# Reading a designed interface on a Microviridae nonstructural protein

The surface covered here is a mixed one. Strands offer a greasy patch, a proline-containing loop runs along one edge, and acidic and basic side chains sit close enough to meet charged partners. The target is a nonstructural protein from an unclassified member of the Microviridae, possibly only one domain of it. The binder is a 63-residue minibinder built from two helices joined by a loop. Structures and outcomes alike were computed, and no binding was measured.

Target sequence: MKLRLYAVLDKAVQAFNPPLCFRSEGEALRSFAAAVSDDRSMIGKYKTDYAFCFLGFYDDNTGQVESLPAVVSAEASTVLAQLNGYDSPDPFPGG

Starting design: DERRRRRLRRQLEFLLWFRREFQELLAEARRAEDRDEDEIAHYRESIAAIQAWIRSARRQLAQ

Folding the sequences together gives this model.
């Protein structure tokens, strides 16, 4: 299966967290939105510090990684509006 | 090396939170009437990967 690779960028320390695999973009965005909705999480408390980035693909049959330049798929500050609106990602979220 | 340790501590908190998130997703997937065994396997594998990252972060912090 060709899984999607995402990582949360922590802007406070200018570093990505370890990548996570998802079966689809929808699964990935819902998981990130759950973190944003939880006021006890670092992401929910400090929304301006975090972006959710698409990194490429991982094929779990071959072990091959197709790496792409990191692309912001959602900002923590706007992801809930993005999902509720049913729109394509805004190329200038938060800005 | 305080910047590296701060990064690792923040990473560890992130990993612990996402492990809990995937554990809850796994529990929901196991209770579903329409069980998706590929979804369950994916969540189990995700939890295992996160646990390996947690062990790595803790080892680096102990050094």
């Amino acid at each position: 299966m060709k899984l999607r690779l995402y990582a949360v960028l922590d802007k406070a320390v200018q570093a990505f967290n370890p990548p996570l695999c998802f079966r689809s973009e929808g699964e990935a965005l819902r998981s990130f939105a759950a973190a944003v909705s939880d006021d006890r999480s670092m992401i929910g408390k400090y929304k301006t510090d975090y972006a959710f980035c698409f990194l490429g693909f991982y094929d779990d049959n071959t072990g091959q990684v197709e790496s792409l330049p990191a692309v912001v798929s959602a900002e923590a500050s706007t992801v809930l509006a993005q999902l509720n609106g049913y729109d394509s990602p805004d190329p200038f979220p938060g800005g | 090396d305080e910047r590296r340790r701060r990064r690792l501590r923040r990473q560890l908190e992130f990993l612990l939170w996402f492990r809990r998130e995937f554990q809850e997703l796994l529990a929901e997937a196991r209770r579903a009437e329409d069980r998706d065994e590929d979804e369950i396997a994916h969540y189990r594998e995700s939890i295992a990967a996160i646990q390996a990252w947690i062990r790595s972060a803790r080892r680096q912090l102990a050094q």

In the starting model, the binder's first helix does most of the covering. Its Arg10 forms salt bridges with the target's Asp10 and Asp49, while Phe14, Phe18 and Phe22 lie against nonpolar strand residues and Trp17 sits by Ala35, Asp38 and Ser41. Gln11 and Leu15 meet the target's Pro18, as does Trp53 from the second helix. That helix also brings Glu39 to the target's Arg23 and His42 to Glu27.

Each candidate below altered the best design so far, called the template, which at first was the starting design.

## 1. F14R

Phe14, in the middle of the binder's first helix, packed against the target's Val8, Asn17 and Ile43. The substitution put a long, charged side chain there. It is predicted to be strongly harmful, so the template stayed as it was. The model no longer placed the binder with confidence, leaving no new contacts to read. A likely reason is that a positive charge is poorly suited to the nonpolar side chains of Val8 and Ile43.

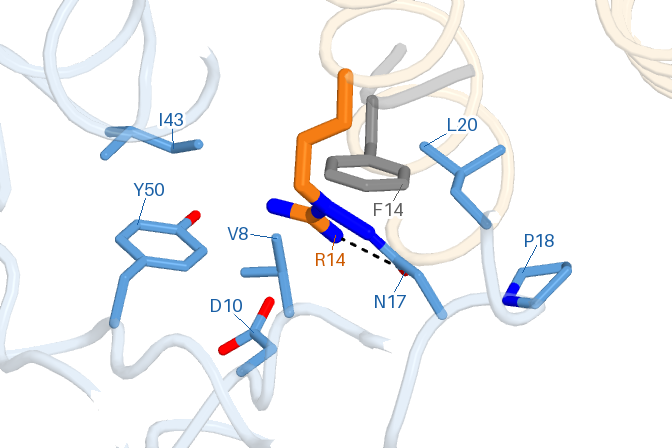
Close-up of F14R, with the old side chain in gray, the new one in orange and target residues, including Val8, Asn17 and Ile43, in blue. Throughout, dashed lines are the polar contacts of just the one model drawn; the text goes by what most predictions agree on, which may be fewer bonds.

## 2. R10L/L15V

Both changes fell on the first helix. Arg10 paired with the target's Asp10 and Asp49, packed on Met42 and hydrogen-bonded to Tyr50; Leu15 rested on Pro18. The pair is predicted to impair binding severely, and the template was kept. No dependable placement came out of the model. Losing the positive charge opposite two aspartates probably contributed, though this candidate cannot separate that from the trimming of Leu15.

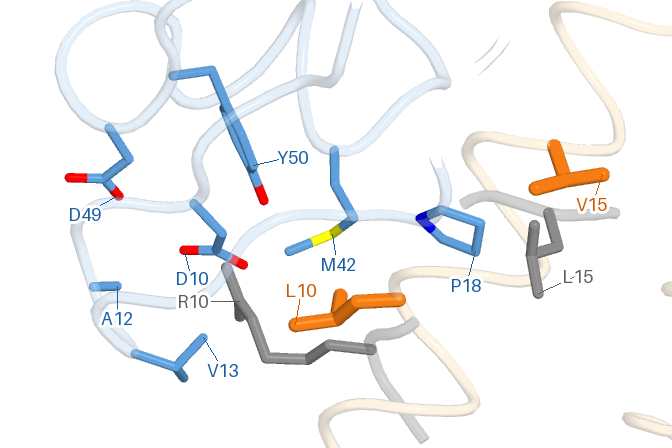
Close-up of R10L/L15V beside the target's Asp10, Pro18, Met42, Asp49 and Tyr50.

## 3. F22I/D38H

Phe22, late in the first helix, packed on the target's Leu20 and Phe22. Asp38, early in the second helix, only grazed the target's Arg23. With both substitutions in place, the modelled interface deteriorates clearly, and neither was carried forward. The new side chains had no reliable position. Isoleucine lacks the aromatic ring that faced the target's Phe22, which may matter, but the histidine could equally share the blame.

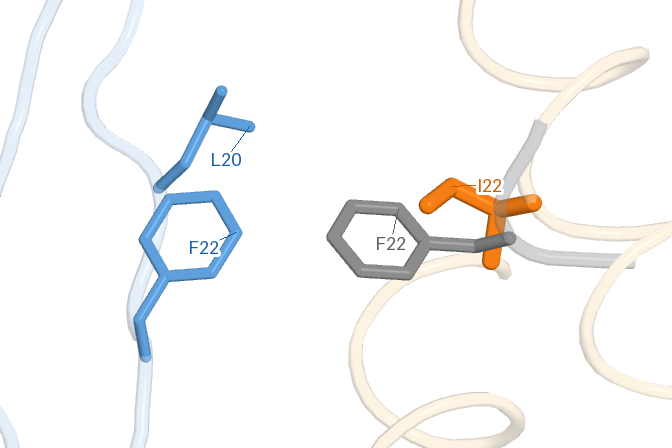
Close-up of F22I beside the target's Leu20 and Phe22.

## 4. Q11H

Gln11 sat on the first helix, packed against the target's Pro18. Histidine is also polar, but it replaces a flexible chain with a ring. This single change is predicted to be harmful, so glutamine remained in the template. The model gave no trustworthy view of the new side chain. The ring's different shape may fit less well beside Pro18, although the old contact alone hardly explains the size of the loss.

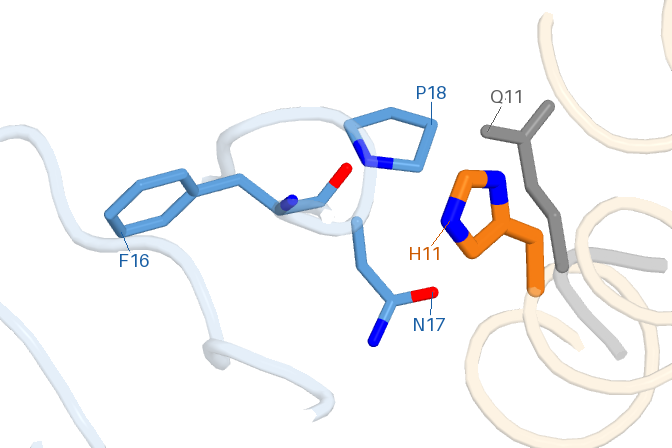
Close-up of Q11H beside the target's Phe16, Asn17 and Pro18.

## 5. L15I/W53M

Leu15 on the first helix and Trp53 on the second both packed on the target's Pro18, so this candidate changed two neighbors of one residue. It is predicted to diminish binding, and the template did not change. Again the binder's placement was uncertain. Methionine gives up the flat aromatic surface of tryptophan, a plausible cost next to a proline, but the effect cannot be assigned to either substitution.

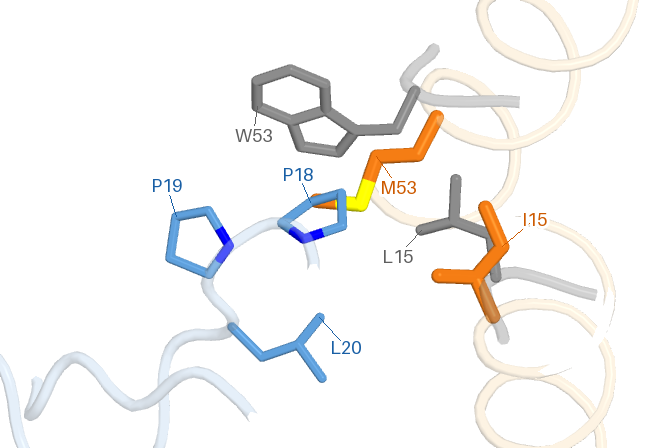
Close-up of L15I/W53M beside the target's Pro18, Pro19 and Leu20.

## 6. L15A/Y43V

Leu15 again gave up its side chain facing the target's Pro18, this time for a much smaller one. Tyr43, on the second helix, made only marginal contact with Glu27. Together the substitutions are predicted to be harmful, and both were dropped. The model could not settle on a pose. Alanine leaves less nonpolar surface to cover Pro18, which may account for part of the loss; the share due to Y43V is unknown.

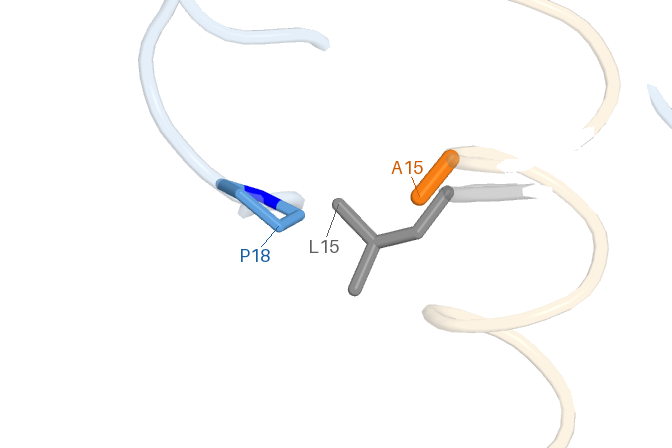
Close-up of L15A beside the target's Pro18.

## 7. L15K

Here Leu15 was changed alone, from a nonpolar side chain packed on the target's Pro18 to a long, positively charged one. The modelled interface deteriorates greatly, and the template kept its leucine. No well-defined contacts replaced the old one. The likely problem is the charge, since lysine has no acidic partner among the contacts seen at this position.

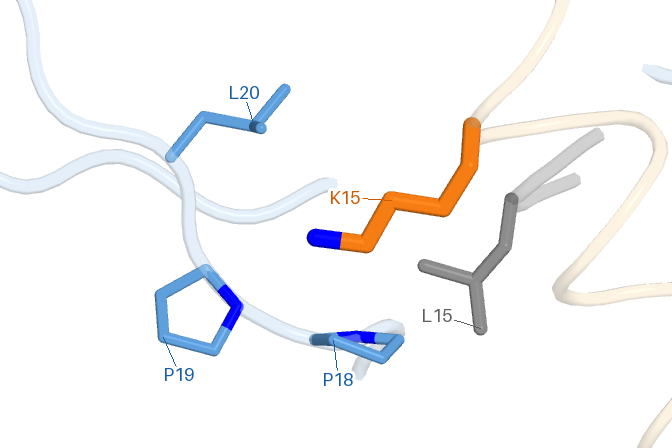
Close-up of L15K beside the target's Pro18, Pro19 and Leu20.

## 8. R6K/R10E

Arg6, near the start of the first helix, packed on the target's Val13. Arg10, one turn on, held its salt bridges to Asp10 and Asp49, with Met42 and Tyr50 alongside. The first substitution kept the positive charge and the second reversed it. The pair is predicted to be strongly harmful and was discarded. The complex had no reliable arrangement. Glutamate would face two aspartates of like charge, the more probable cause, though R6K was not tested separately.

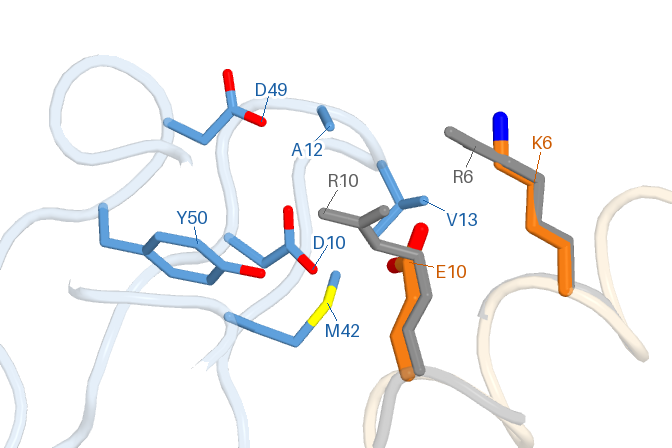
Close-up of R6K/R10E laid onto the earlier design's pose, beside the target's Val13, Met42, Asp10, Asp49 and Tyr50.

## 9. R44E

Arg44 lies on the second helix and had no steady contact with the target. The substitution reversed its charge. It is predicted to be harmless, with no meaningful change in either direction, and it was not carried forward. Glu44 found no steady contact either. Its distance from the target probably explains why even a reversed charge made so little difference.

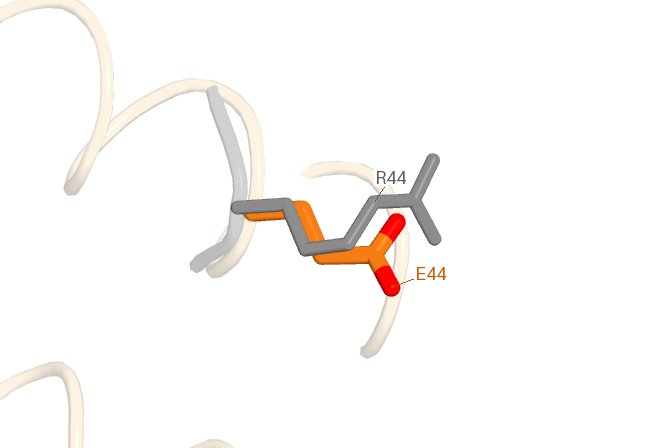
Close-up of R44E, where no target residue is close enough to be drawn.

## 10. E13D

Glu13, on the first helix, made slight contact with the target's Met42. Aspartate keeps the negative charge on a shorter side chain. The swap is predicted to be neutral, and the template retained glutamate. In the model, Asp13 packed on Met42 more firmly than Glu13 had. That gain had no visible payoff, perhaps because the charge was unchanged and the contact was a minor one.

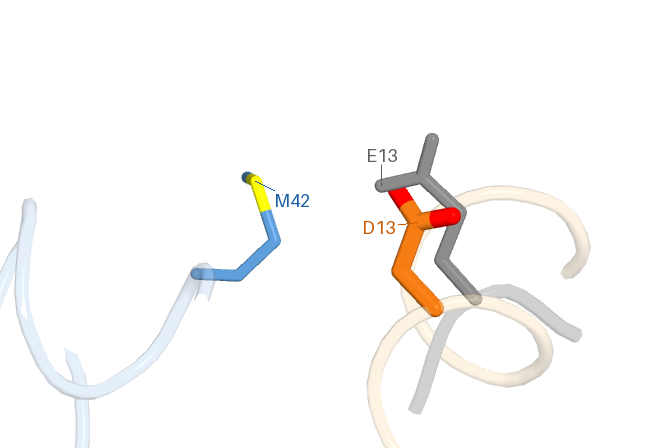
Close-up of E13D beside the target's Met42.

## 11. R10L

This candidate took R10L on its own, with Leu15 intact. The arginine's contacts were those described before: salt bridges to the target's Asp10 and Asp49, packing on Met42 and a hydrogen bond to Tyr50. Alone, the substitution is predicted to impair binding, and Arg10 stayed. The model again lacked a confident placement. Leucine can still offer nonpolar surface, but it cannot answer the charge of the two aspartates, which is the likeliest reason.

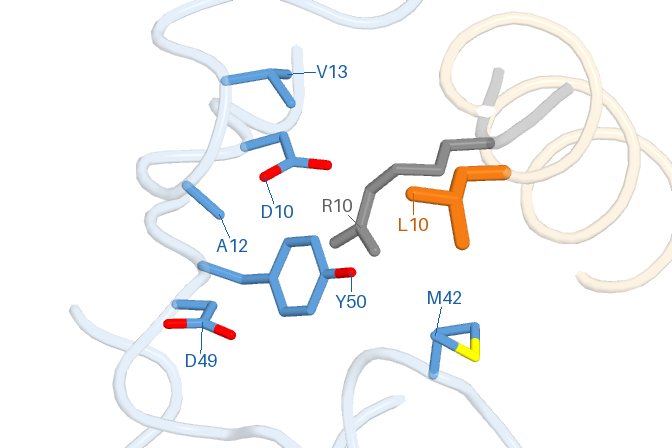
Close-up of R10L beside the target's Asp10, Met42, Asp49 and Tyr50.

## 12. W53Y

Trp53, on the second helix, packed on the target's Pro18. Tyrosine is a smaller aromatic residue with a hydroxyl group. The substitution is predicted to boost binding by a large margin, and W53Y became part of the template. Tyr53 packed on both Pro18 and Pro19, and its side chain hydrogen-bonded to the backbone of Pro19. Elsewhere, the binder's Trp17 moved its packing from Ala35 to Arg40, and Leu15 lost its contact with Pro18. An aromatic ring that can also hydrogen-bond probably suits this proline pair.

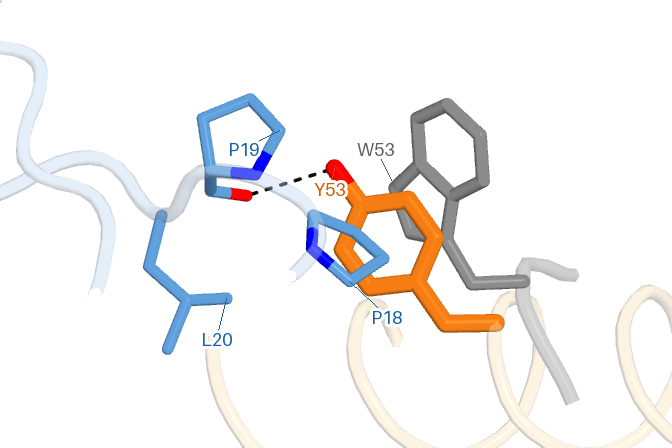
Close-up of W53Y beside the target's Pro18, Pro19 and Leu20.

## 13. R6I/F14N

On the first helix of the W53Y template, Arg6 packed on the target's Val13, and Phe14 on Val8, Asn17 and Ile43. Both were replaced together. The modelled interface improves, plainly though less dramatically than in the previous round, and both substitutions joined the template. Asn14 hydrogen-bonded to the target's Asn17 and still packed on Ile43, while Ile6 had only a faint contact with Val13. Leu15 regained Pro18, and Trp17 now packed on Ala34 and Ala35. The new polar pairing at position 14 may have helped, but the two changes were not separated.

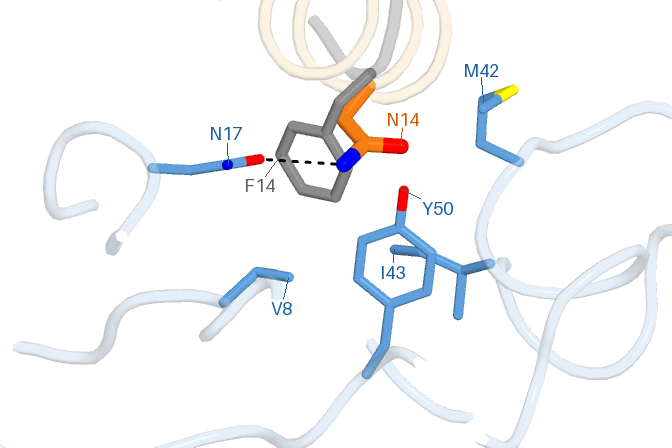
Close-up of F14N beside the target's Val8, Asn17, Met42, Ile43 and Tyr50.

## 14. Y43L

Tyr43, on the second helix, skirted the target's Arg23 and Glu27 without firm contact. Leucine removed its ring and hydroxyl. The change is predicted to be harmless but brought no gain, so tyrosine stayed. Leu43 had no steady contact. Nearby, the binder's Asp36 gained a salt bridge with Arg23 as Glu39 lost its own, an exchange of like for like that may explain the even result.

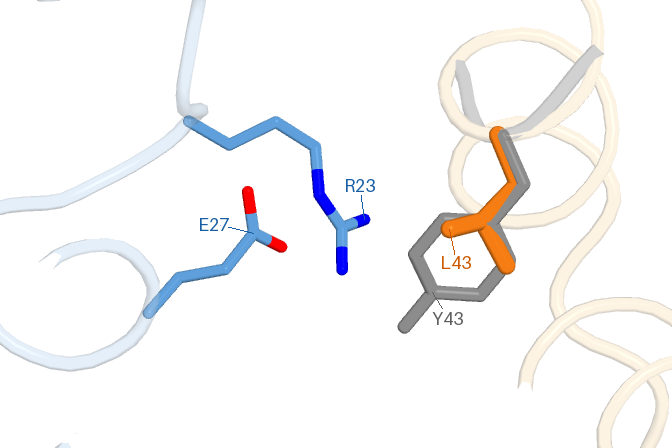
Close-up of Y43L beside the target's Arg23 and Glu27.

## 15. R10F/F18N

Arg10 still held the target's Asp10 and Asp49, along with Met42 and Tyr50. Phe18, two turns further along the first helix, packed on Val8, Leu20, Ser31 and Ile43. The double substitution is predicted to be severely harmful, and the template was unchanged. No new contacts could be trusted. The candidate removed a charge facing two aspartates and put a polar side chain in a largely nonpolar pocket; either could be responsible.

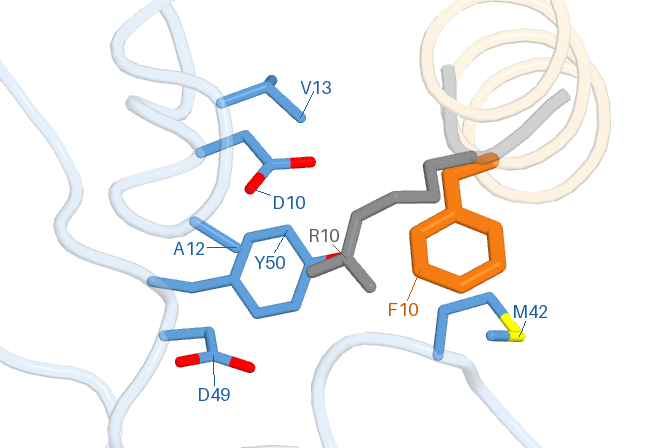
Close-up of R10F beside the target's Asp10, Met42, Asp49 and Tyr50.

## 16. R59A

Arg59, near the end of the second helix, had no steady contact with the target. Alanine removed both its length and its charge. The substitution is predicted to make no real difference, and it was not adopted. Ala59 made no steady contact either, as expected for a position away from the interface.

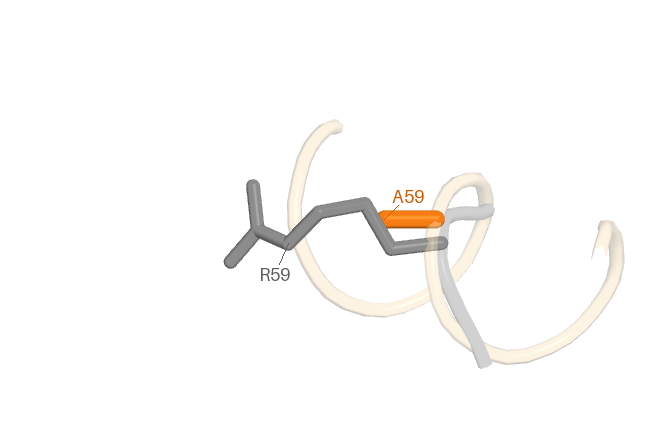
Close-up of R59A, where no target residue is close enough to be drawn.

## The best design

The overall best was the template from candidate 13: the starting design plus W53Y, R6I and F14N. Its binding is predicted to be far better than the starting design's, and its interface was modelled with confidence.

Final design: DERRRIRLRRQLENLLWFRREFQELLAEARRAEDRDEDEIAHYRESIAAIQAYIRSARRQLAQ

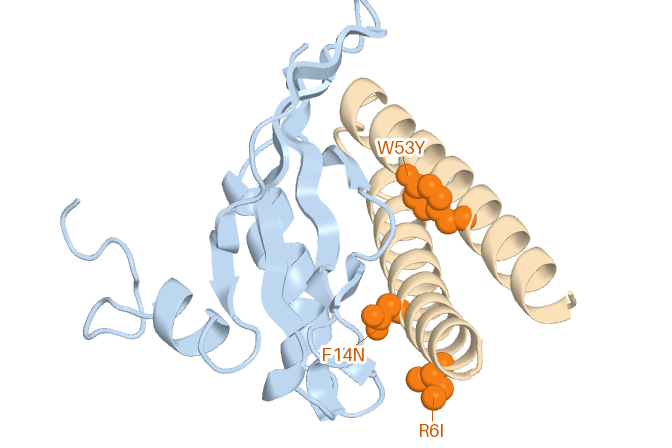
The whole final complex, with the target in pale blue, the binder in pale orange and the side chains that differ from the start as orange spheres.

## What this target wants from a binder

The predictions favor a positive charge at binder position 10, facing the target's Asp10 and Asp49. Leucine alone was harmful there, and glutamate and phenylalanine each failed in company with another change. Arginine is the only positive residue tried.

Beside the target's Pro18 and Pro19, they favor tyrosine at position 53, an aromatic residue that can also hydrogen-bond. Position 15 seems to want leucine: lysine alone was strongly harmful, while valine, isoleucine and alanine were tried only in failing pairs. Gln11 is best kept, since histidine was harmful.

Position 14 appears to accept a small, neutral polar residue that can reach the target's Asn17, but not arginine. The support for asparagine is shared with R6I. Phenylalanine at positions 18 and 22 fits the nonpolar strand surface, though its replacements were tested only in pairs. Trp17, Glu39 and His42 also make contacts in the final model, but were never varied.

What to avoid is a negative charge facing the two aspartates, or a positive one pressed against Pro18 or the Val8 and Ile43 patch. Positions 44 and 59 lie clear of the target, and the single changes tried there mattered little, so effort is better spent on the first helix and on position 53.